Q: What surface of the target does the binder cover?

A: It covers one side of a helix and the neighboring strands and loops in the double-stranded RNA-binding domain (DRBM) of Caenorhabditis elegans Ribonuclease 3. Leucines and alanines lie there among charged side chains.

Q: The binder is an antibody Fv, and these are the sequences.

Target: DAKSHLQQWCLAMRDPSSSEPDMPEYRVLGIEGPTNNRIFKIAVYYKGKRLASAAESNVHKAELRVAELALANLES

Starting design: VH: EVQLVESGAEVKKPGSSVKVSCKASGYSITKGVIHWVRQAPGQGLEWMGGIIPLFGRTYYAQKFQGRVTITADESTSTAYMELSSLRSEDTAVYYCARGILLFGEYEFVWGQGTTVTVSS VL: QSALTQPASVSGSLGQSVTISCTGTSSDIFSLLLFSWYQQHPGKAPNLMIYESKRASGVSNRFSGSKSGNTASLTISGLQAEDEADYYCSSSLFELTLVFGGGTKLTVL

The two are predicted to dock like this:
Amino acid sequence: DAKSHLQQWCLAMRDPSSSEPDMPEYRVLGIEGPTNNRIFKIAVYYKGKRLASAAESNVHKAELRVAELALANLES
Amino acid sequence: EVQLVESGAEVKKPGSSVKVSCKASGYSITKGVIHWVRQAPGQGLEWMGGIIPLFGRTYYAQKFQGRVTITADESTSTAYMELSSLRSEDTAVYYCARGILLFGEYEFVWGQGTTVTVSS
Amino acid sequence: QSALTQPASVSGSLGQSVTISCTGTSSDIFSLLLFSWYQQHPGKAPNLMIYESKRASGVSNRFSGSKSGNTASLTISGLQAEDEADYYCSSSLFELTLVFGGGTKLTVL
Repeated sequence: DAKSHLQQWCLAMRDPSSSEPDMPEYRVLGIEGPTNNRIFKIAVYYKGKRLASAAESNVHKAELRVAELALANLES
Repeated sequence: EVQLVESGAEVKKPGSSVKVSCKASGYSITKGVIHWVRQAPGQGLEWMGGIIPLFGRTYYAQKFQGRVTITADESTSTAYMELSSLRSEDTAVYYCARGILLFGEYEFVWGQGTTVTVSS
Repeated sequence: QSALTQPASVSGSLGQSVTISCTGTSSDIFSLLLFSWYQQHPGKAPNLMIYESKRASGVSNRFSGSKSGNTASLTISGLQAEDEADYYCSSSLFELTLVFGGGTKLTVL
């Protein structure tokens, strides 16, 4: 899936001489909407830079969507 | 140089459908997001929806949900927007645009626009 | 979707500065919104000028963007005749969906 692909991309870009982990980090930016219709806003970061953000009806879908957008924003 | 070239102007009758094409040149259509934005005569810009062509993932403005279909064909590097059940209020210039975020630098390139006229 | 409010028109004299405002409706989510500004000359497609506070490639440093509270602002300094155009703000909760303001017509006197 897109999360696995993004992780593979990040690992391929890793500096093997660095001790600092360079994995994608998913963060919840916010939640909006009534209790029965929540929207979760997620961003994914790599080395402190935001690669993309997305919103969906649950965290899992939002993480998948933001990973898709991050991959689309990266190299073809 | 990245360019988006849209199909030609169309005249349609109410109740019909229109399908506008948006061909990318200078890059693969799979980079970034393709957006569709329309502008009625004398009016502002109105986002209709978009697609992440790499994954075929679409998003639609609530106003257009159920009437608009956005697709992309990687083999021809072309995105499409189809709007059904046309009304006179759908008369507008229809733009495609590509947005992409590259290491903190955002690019947003617009097509030339396609005039769609809906008249009895 | 959040509504974005822009003044219908603004004006300024050659060489002066103007600021165009773009105000959202909710302060609770405003910090999460990504704002952009587009310039559109008559009969032409729009062009991206500002994404957040950064100028798009090739855009003059006379254009700057800022955000404070629930208002994003586009400032144009050293007004020139060619700055006369329509200006649209746009917001996004994420990079996939957009909301446009109603547009502001800038007249250079």

How are the variants judged?

A: Each is compared with the incumbent, the best design so far. Every structure, and every gain, loss or tie, is computed rather than measured. H: and L: mark the binder's heavy and light chains, target residues have no prefix, and numbering is sequential along each chain.

Q: What happens with H:K31E, H:Y59H and L:Y51G together?

A: The variant is far less likely to bind, by the model. In the starting design, H:Lys31 rests against Ser76, H:Tyr59 lies against Arg65 and hydrogen-bonds to it, and framework residue L:Tyr51 grazes Arg50. The variant has no reliable placement on the target, so its contacts are unknown, and no single swap can be blamed.

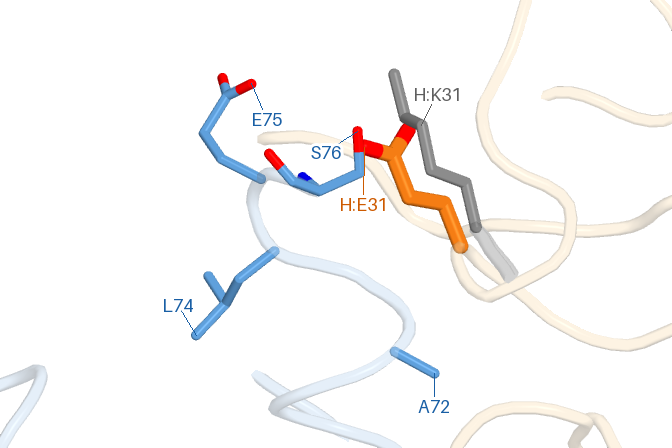
H:K31E, with the variant overlaid on the earlier design's pose, showing the old side chain in gray, the new in orange, and target residues Ala72, Leu74, Glu75 and Ser76 in blue. These views use one predicted model apiece and draw its polar contacts as dashes; the text follows the consensus of the predictions, so the two can differ.

Q: And H:Y59W alone, in CDR-H2?

A: It ranks about level, so the starting design stays. Tryptophan still lies against Arg65 but gives up the hydrogen bond, which suggests that an aromatic face is enough here.

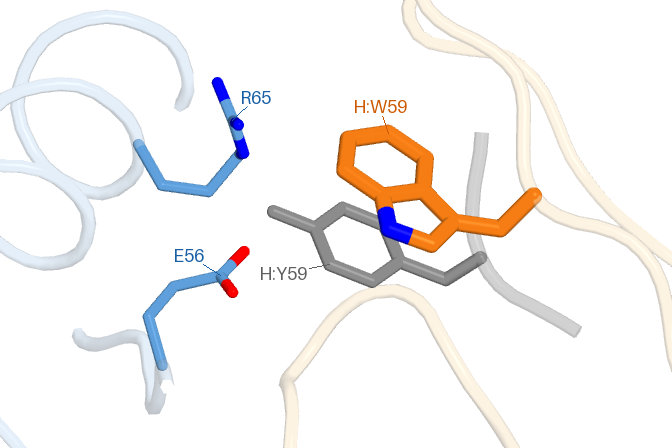
H:Y59W with target residues Glu56 and Arg65.

Q: What does L:L93Y do in CDR-L3?

A: Predicted affinity is essentially unchanged, and the swap is not kept. Leucine only brushes Lys41, whereas tyrosine settles against it, and H:Phe103 gains contact with Trp9. Added contact does not always bring an advantage.

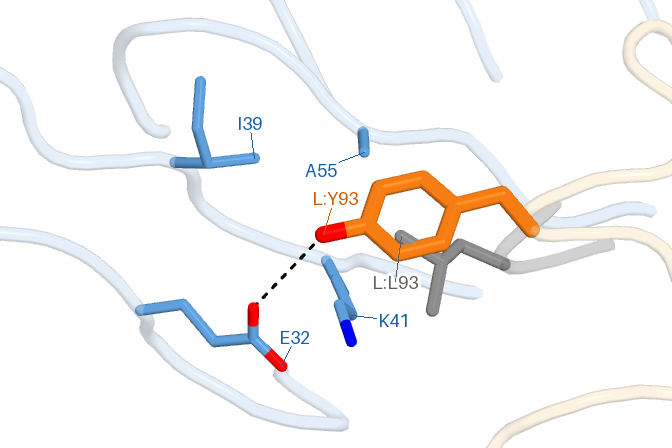
L:L93Y with target residues Glu32, Ile39, Lys41 and Ala55.

Q: How about H:G104D, in CDR-H3?

A: It is predicted to stabilize the complex, and this variant becomes the incumbent. Glycine has no lasting contact with the target, while aspartate just reaches Lys49. With Arg50 also nearby, the benefit plausibly comes from bringing a negative charge toward a positive patch.

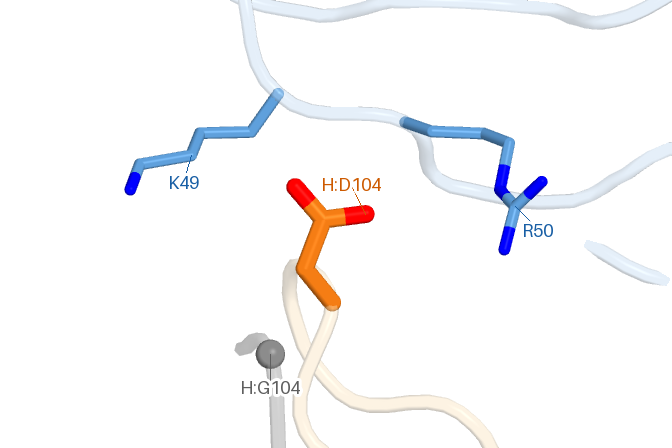
H:G104D with target residues Lys49 and Arg50.

Q: What of H:I100V, in the same loop?

A: It ranks higher and is carried forward. Isoleucine presses against Asn73, which the shorter valine hardly reaches. Meanwhile H:Thr30 gains contact with Glu75 and H:Lys31 hydrogen-bonds to the Asn73 backbone, though L:Leu32 stops packing against Lys41. Less bulk may let CDR-H1 settle onto the end of the helix.

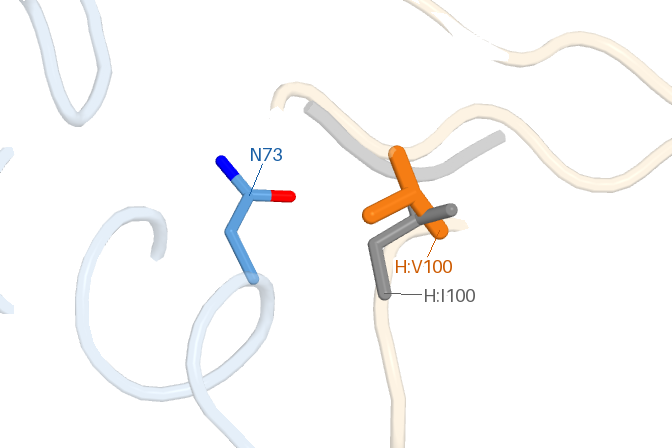
H:I100V with target residue Asn73.

Q: How does L:E95T fare in CDR-L3?

A: It is inferior by the score and is dropped. Glutamate lies against Ala52 and Leu69, while threonine only skims Leu69. L:Leu32 also loses its contact with Gly30 and its backbone hydrogen bond to Lys41. New packing by L:Leu93 on Lys41 and L:Leu96 on Leu69 apparently cannot replace glutamate's reach between strand and helix.

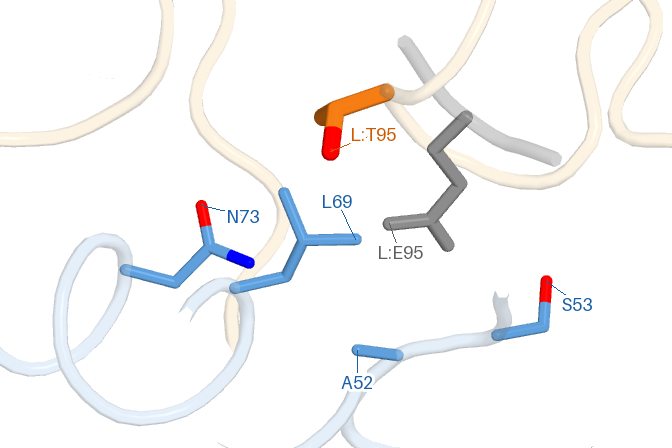
L:E95T with target residues Ala52, Ser53, Leu69 and Asn73.

Q: Suppose H:I29R comes with H:R57Y?

A: The pair is expected to reduce affinity sharply. Neither side chain at H:29 holds a target contact. H:Arg57 forms a salt bridge with Glu68 and lies against the like-charged Arg65, whereas tyrosine merely grazes Arg65. The hydrogen bonds from H:Thr30 to Glu75 and H:Lys31 to Asn73 also vanish, despite new contacts with Ser76, Glu32 and Ile39. The lost salt bridge or a disturbed CDR-H1 could be responsible.

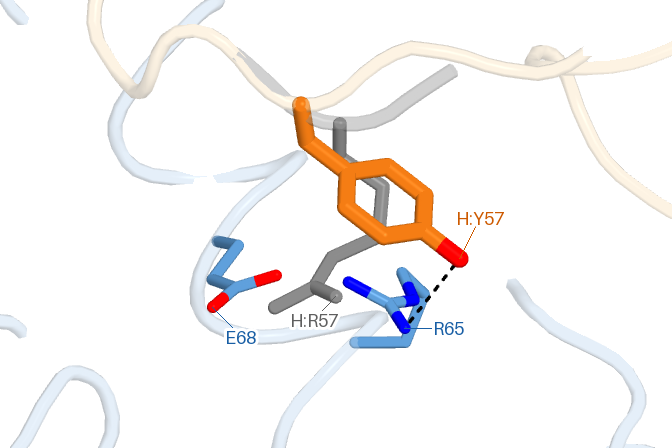
H:R57Y with target residues Arg65 and Glu68.

Q: What follows from H:L54V, in CDR-H2?

A: The variant ranks lower, so leucine stays. It spans Leu71, Ala72 and Glu75, and valine keeps only the latter two. The contacts of L:Ile29 with Glu32 and L:Glu95 with Leu69 go too, while L:Leu32 and L:Leu96 gain packing. Leucine's extra length probably matters for covering the hydrophobic Leu71.

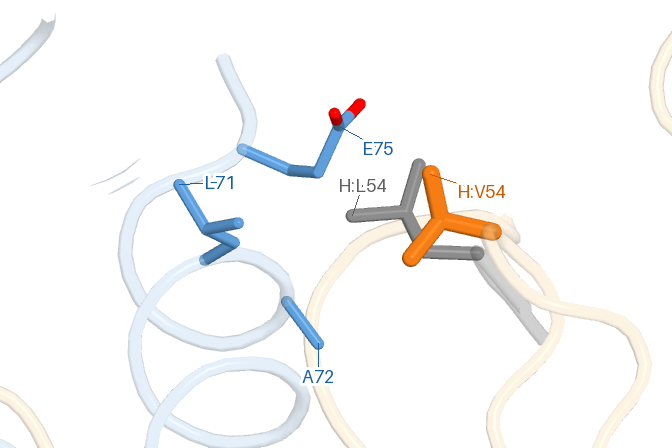
H:L54V with target residues Leu71, Ala72 and Glu75.

Q: And the combination of H:G32R, H:L54N and L:F94V?

A: By the model, binding becomes much less likely. In the incumbent, H:Gly32 makes a backbone-to-backbone hydrogen bond with Ala72, H:Leu54 covers the helix, and L:Phe94 lies over Ala54 and Ala55. The variant cannot be positioned with confidence. Arginine might crowd the close backbone approach, and asparagine might suit the nonpolar patch poorly, but neither effect is isolated.

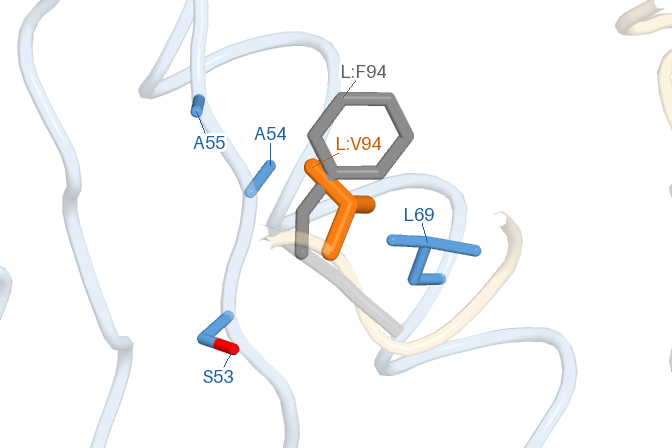
L:F94V with target residues Ser53, Ala54, Ala55 and Leu69.

Q: What about H:F55G, in CDR-H2?

A: This swap is predicted to destabilize the complex. The phenylalanine ring rests on Glu68 and Leu71, and glycine keeps neither contact. L:Leu32 gains packing with Lys41, but that seems too little to offset uncovering the helix.

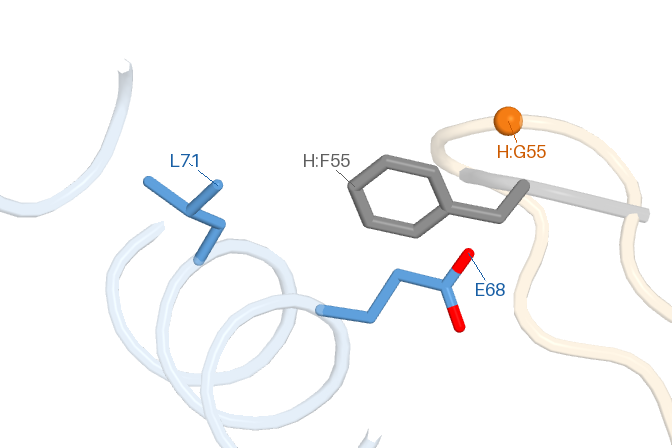
H:F55G with target residues Glu68 and Leu71.

Q: Where does H:L102I, in CDR-H3, rank?

A: It roughly ties with the incumbent, which stays. Leucine's faint touch on Asn73 disappears. Elsewhere H:Val100 and L:Glu95 engage Asn73 and L:Leu32 meets Lys41, while H:Phe103 leaves Leu74 and L:Glu95 leaves Leu69. These shifts may cancel out.

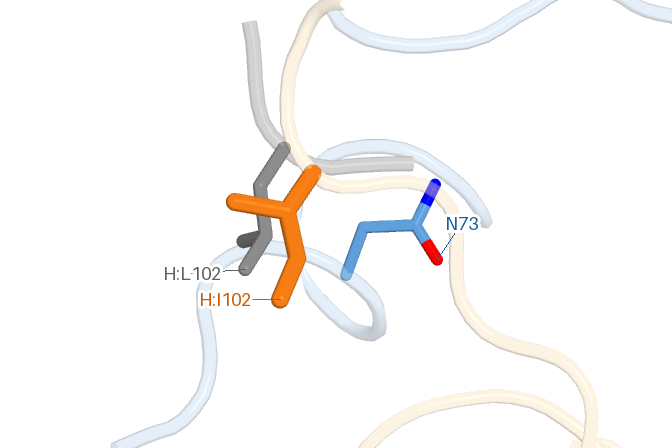
H:L102I with target residue Asn73.

Q: What do H:I52P, L:I29L and L:F94Y do together?

A: They rank far lower. Yet each position keeps its partners: Leu69 for H:52, Glu32 for L:29, and Ala54 and Ala55 for L:94. H:Leu54 loses Glu75 and L:Glu95 loses Leu69, but the contacts hardly explain so large a drop. Proline may strain CDR-H2, though that is conjecture.

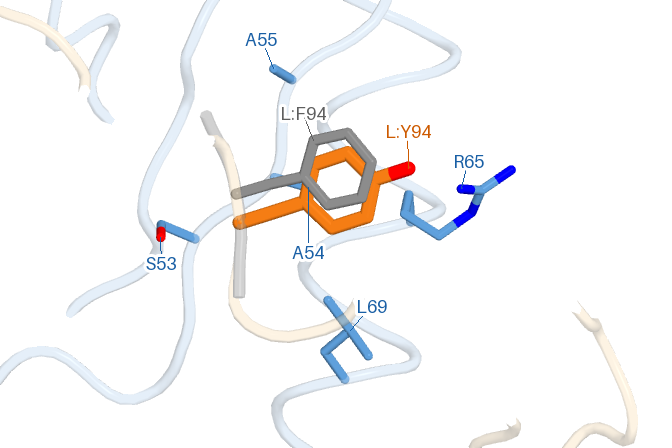
L:F94Y with target residues Ala54, Ala55, Arg65 and Leu69.

Q: And H:L101F, in CDR-H3?

A: Expected affinity stays about the same, and leucine is retained. Both residues lie against Arg50 and hydrogen-bond to Asn73 through their backbone. The ring adds Leu51, but H:Phe103 loses Leu74, so the extra bulk seems to trade one contact for another.

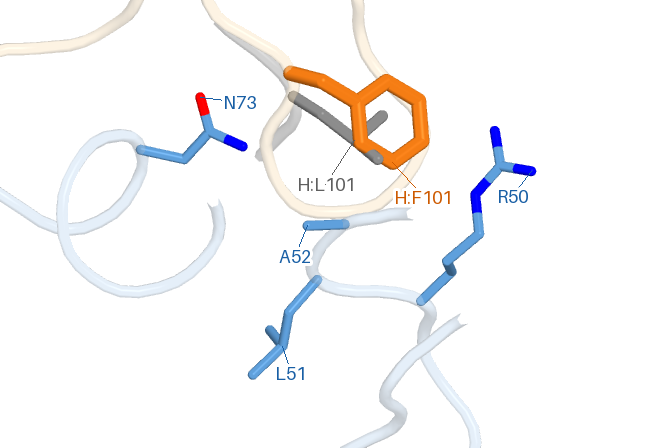
H:L101F with target residues Arg50, Leu51, Ala52 and Asn73.

Q: How does a variant with H:F55K, H:R57I and H:D104K compare?

A: It is far inferior by the score. No trustworthy binding geometry emerges, so only the old contacts are known: the ring on Glu68 and Leu71, the salt bridge to Glu68, and aspartate's light touch on Lys49 and Arg50. Lysine near that positive patch could be repelled, but its share of the loss is unknown.

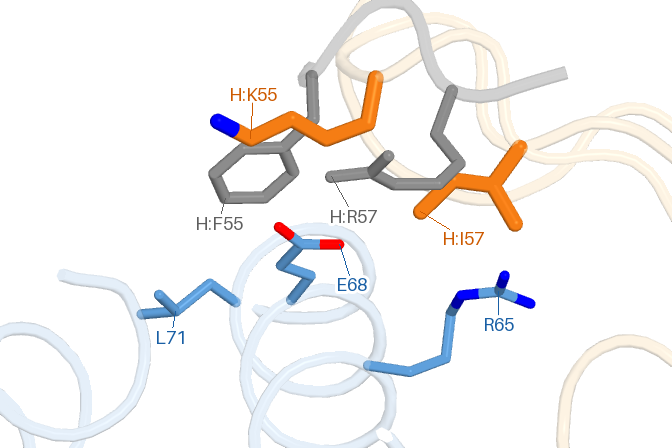
H:R57I and H:F55K with target residues Arg65, Glu68 and Leu71.

Q: What comes of L:L33G in CDR-L1 with L:F94S in CDR-L3?

A: Together they are expected to enhance affinity, and both enter the incumbent. Position L:33 grazes Lys41 before and after, and serine keeps Ala54 while releasing Ala55. L:Glu95 gains a hydrogen bond to the Ser53 backbone, and L:Leu96 meets Leu69. Smaller side chains may let CDR-L3 fit the strand more closely, though neither swap can be credited alone.

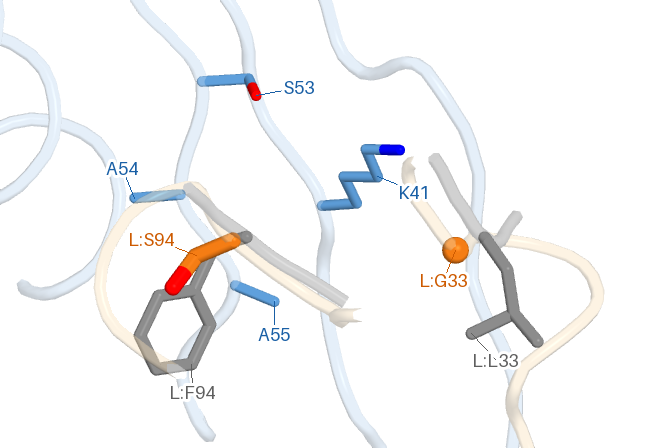
L:F94S and L:L33G with target residues Lys41, Ser53, Ala54 and Ala55.

Q: What about H:G32S, H:D104N and L:E95D?

A: The set is predicted to destabilize the complex greatly, and no dependable pose remains. In the incumbent, H:Gly32 hydrogen-bonds to Ala72, H:Asp104 to the Arg50 backbone, and L:Glu95 to Ser53 and Asn73. The swaps look conservative, but they add bulk, remove a charge and shorten a side chain, respectively, and any of these could upset those bonds.

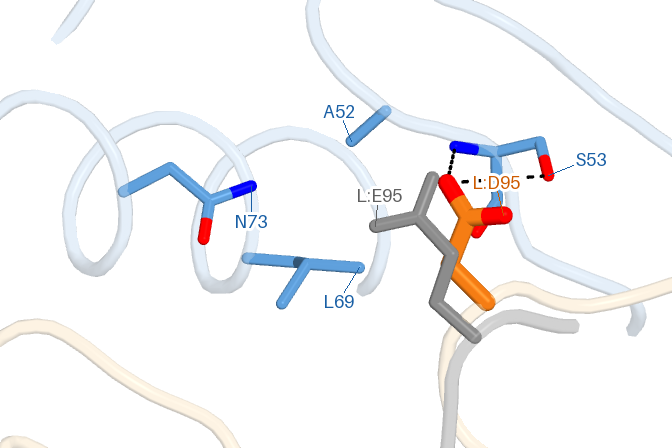
L:E95D with target residues Ala52, Ser53, Leu69 and Asn73.

Q: And H:R57T, H:F103D and L:L34D?

A: This variant is superior by the score and becomes the incumbent. Threonine replaces the Glu68 salt bridge with a hydrogen bond and still meets Arg65, now without a like charge. H:Asp103 gives up phenylalanine's packing on Lys49, Leu51 and Leu74, and only brushes Lys49. In CDR-L1, L:Asp34 turns leucine's glancing contacts into a salt bridge with Lys41.

Elsewhere, L:Glu95 pairs backbones with Ser53 and H:Phe55 reaches Ala2, while H:Leu54 leaves Ala72 and hydrogen bonds from H:Tyr59 to Arg65 and H:Asp104 to Arg50 are lost. Better charge matching is a reasonable explanation, but the swaps' contributions cannot be separated.

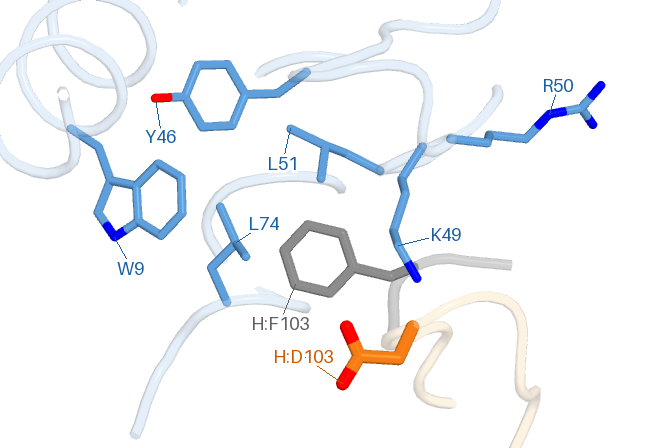
H:F103D with target residues including Lys49, Arg50, Leu51 and Leu74.

Q: Which design is best overall?

A: That incumbent, which ranks far higher than the start and has a confidently predicted interface. It carries H:R57T, H:I100V, H:F103D, H:G104D, L:L33G, L:L34D and L:F94S.

Final design: VH: EVQLVESGAEVKKPGSSVKVSCKASGYSITKGVIHWVRQAPGQGLEWMGGIIPLFGTTYYAQKFQGRVTITADESTSTAYMELSSLRSEDTAVYYCARGVLLDDEYEFVWGQGTTVTVSS VL: QSALTQPASVSGSLGQSVTISCTGTSSDIFSLGDFSWYQQHPGKAPNLMIYESKRASGVSNRFSGSKSGNTASLTISGLQAEDEADYYCSSSLSELTLVFGGGTKLTVL

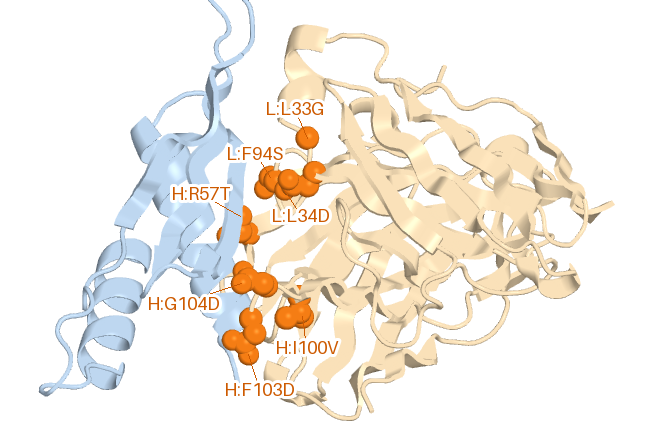
The final complex, with the target in pale blue, the binder in pale orange, and side chains that differ from the start as orange spheres.

Q: So what does this target want from a binder?

A: On the helix, the predictions favor sizable hydrophobic side chains, H:Leu54 and H:Phe55, over Leu71, with H:Ile52 against Leu69. Hydrogen bonds hold the helix end, from H:Thr30, H:Lys31 and the backbones of H:Gly32 and H:Leu101. A long glutamate at L:95 links Ser53 on the strand to Asn73 on the helix.

They also favor an acid at H:104, near Lys49 and Arg50, and the smaller valine at H:100. Other preferences rest on grouped swaps: aspartates at H:103 and at L:34 opposite Lys41, a small polar residue at H:57 beside Arg65 and Glu68, and small residues at L:33 and L:94.

Larger aromatics at H:59, H:101 and L:93 bring no predicted gain. The predictions argue against shortening H:Leu54, H:Phe55 or L:Glu95 and, less certainly, against replacing H:Gly32 or putting a positive charge at H:104.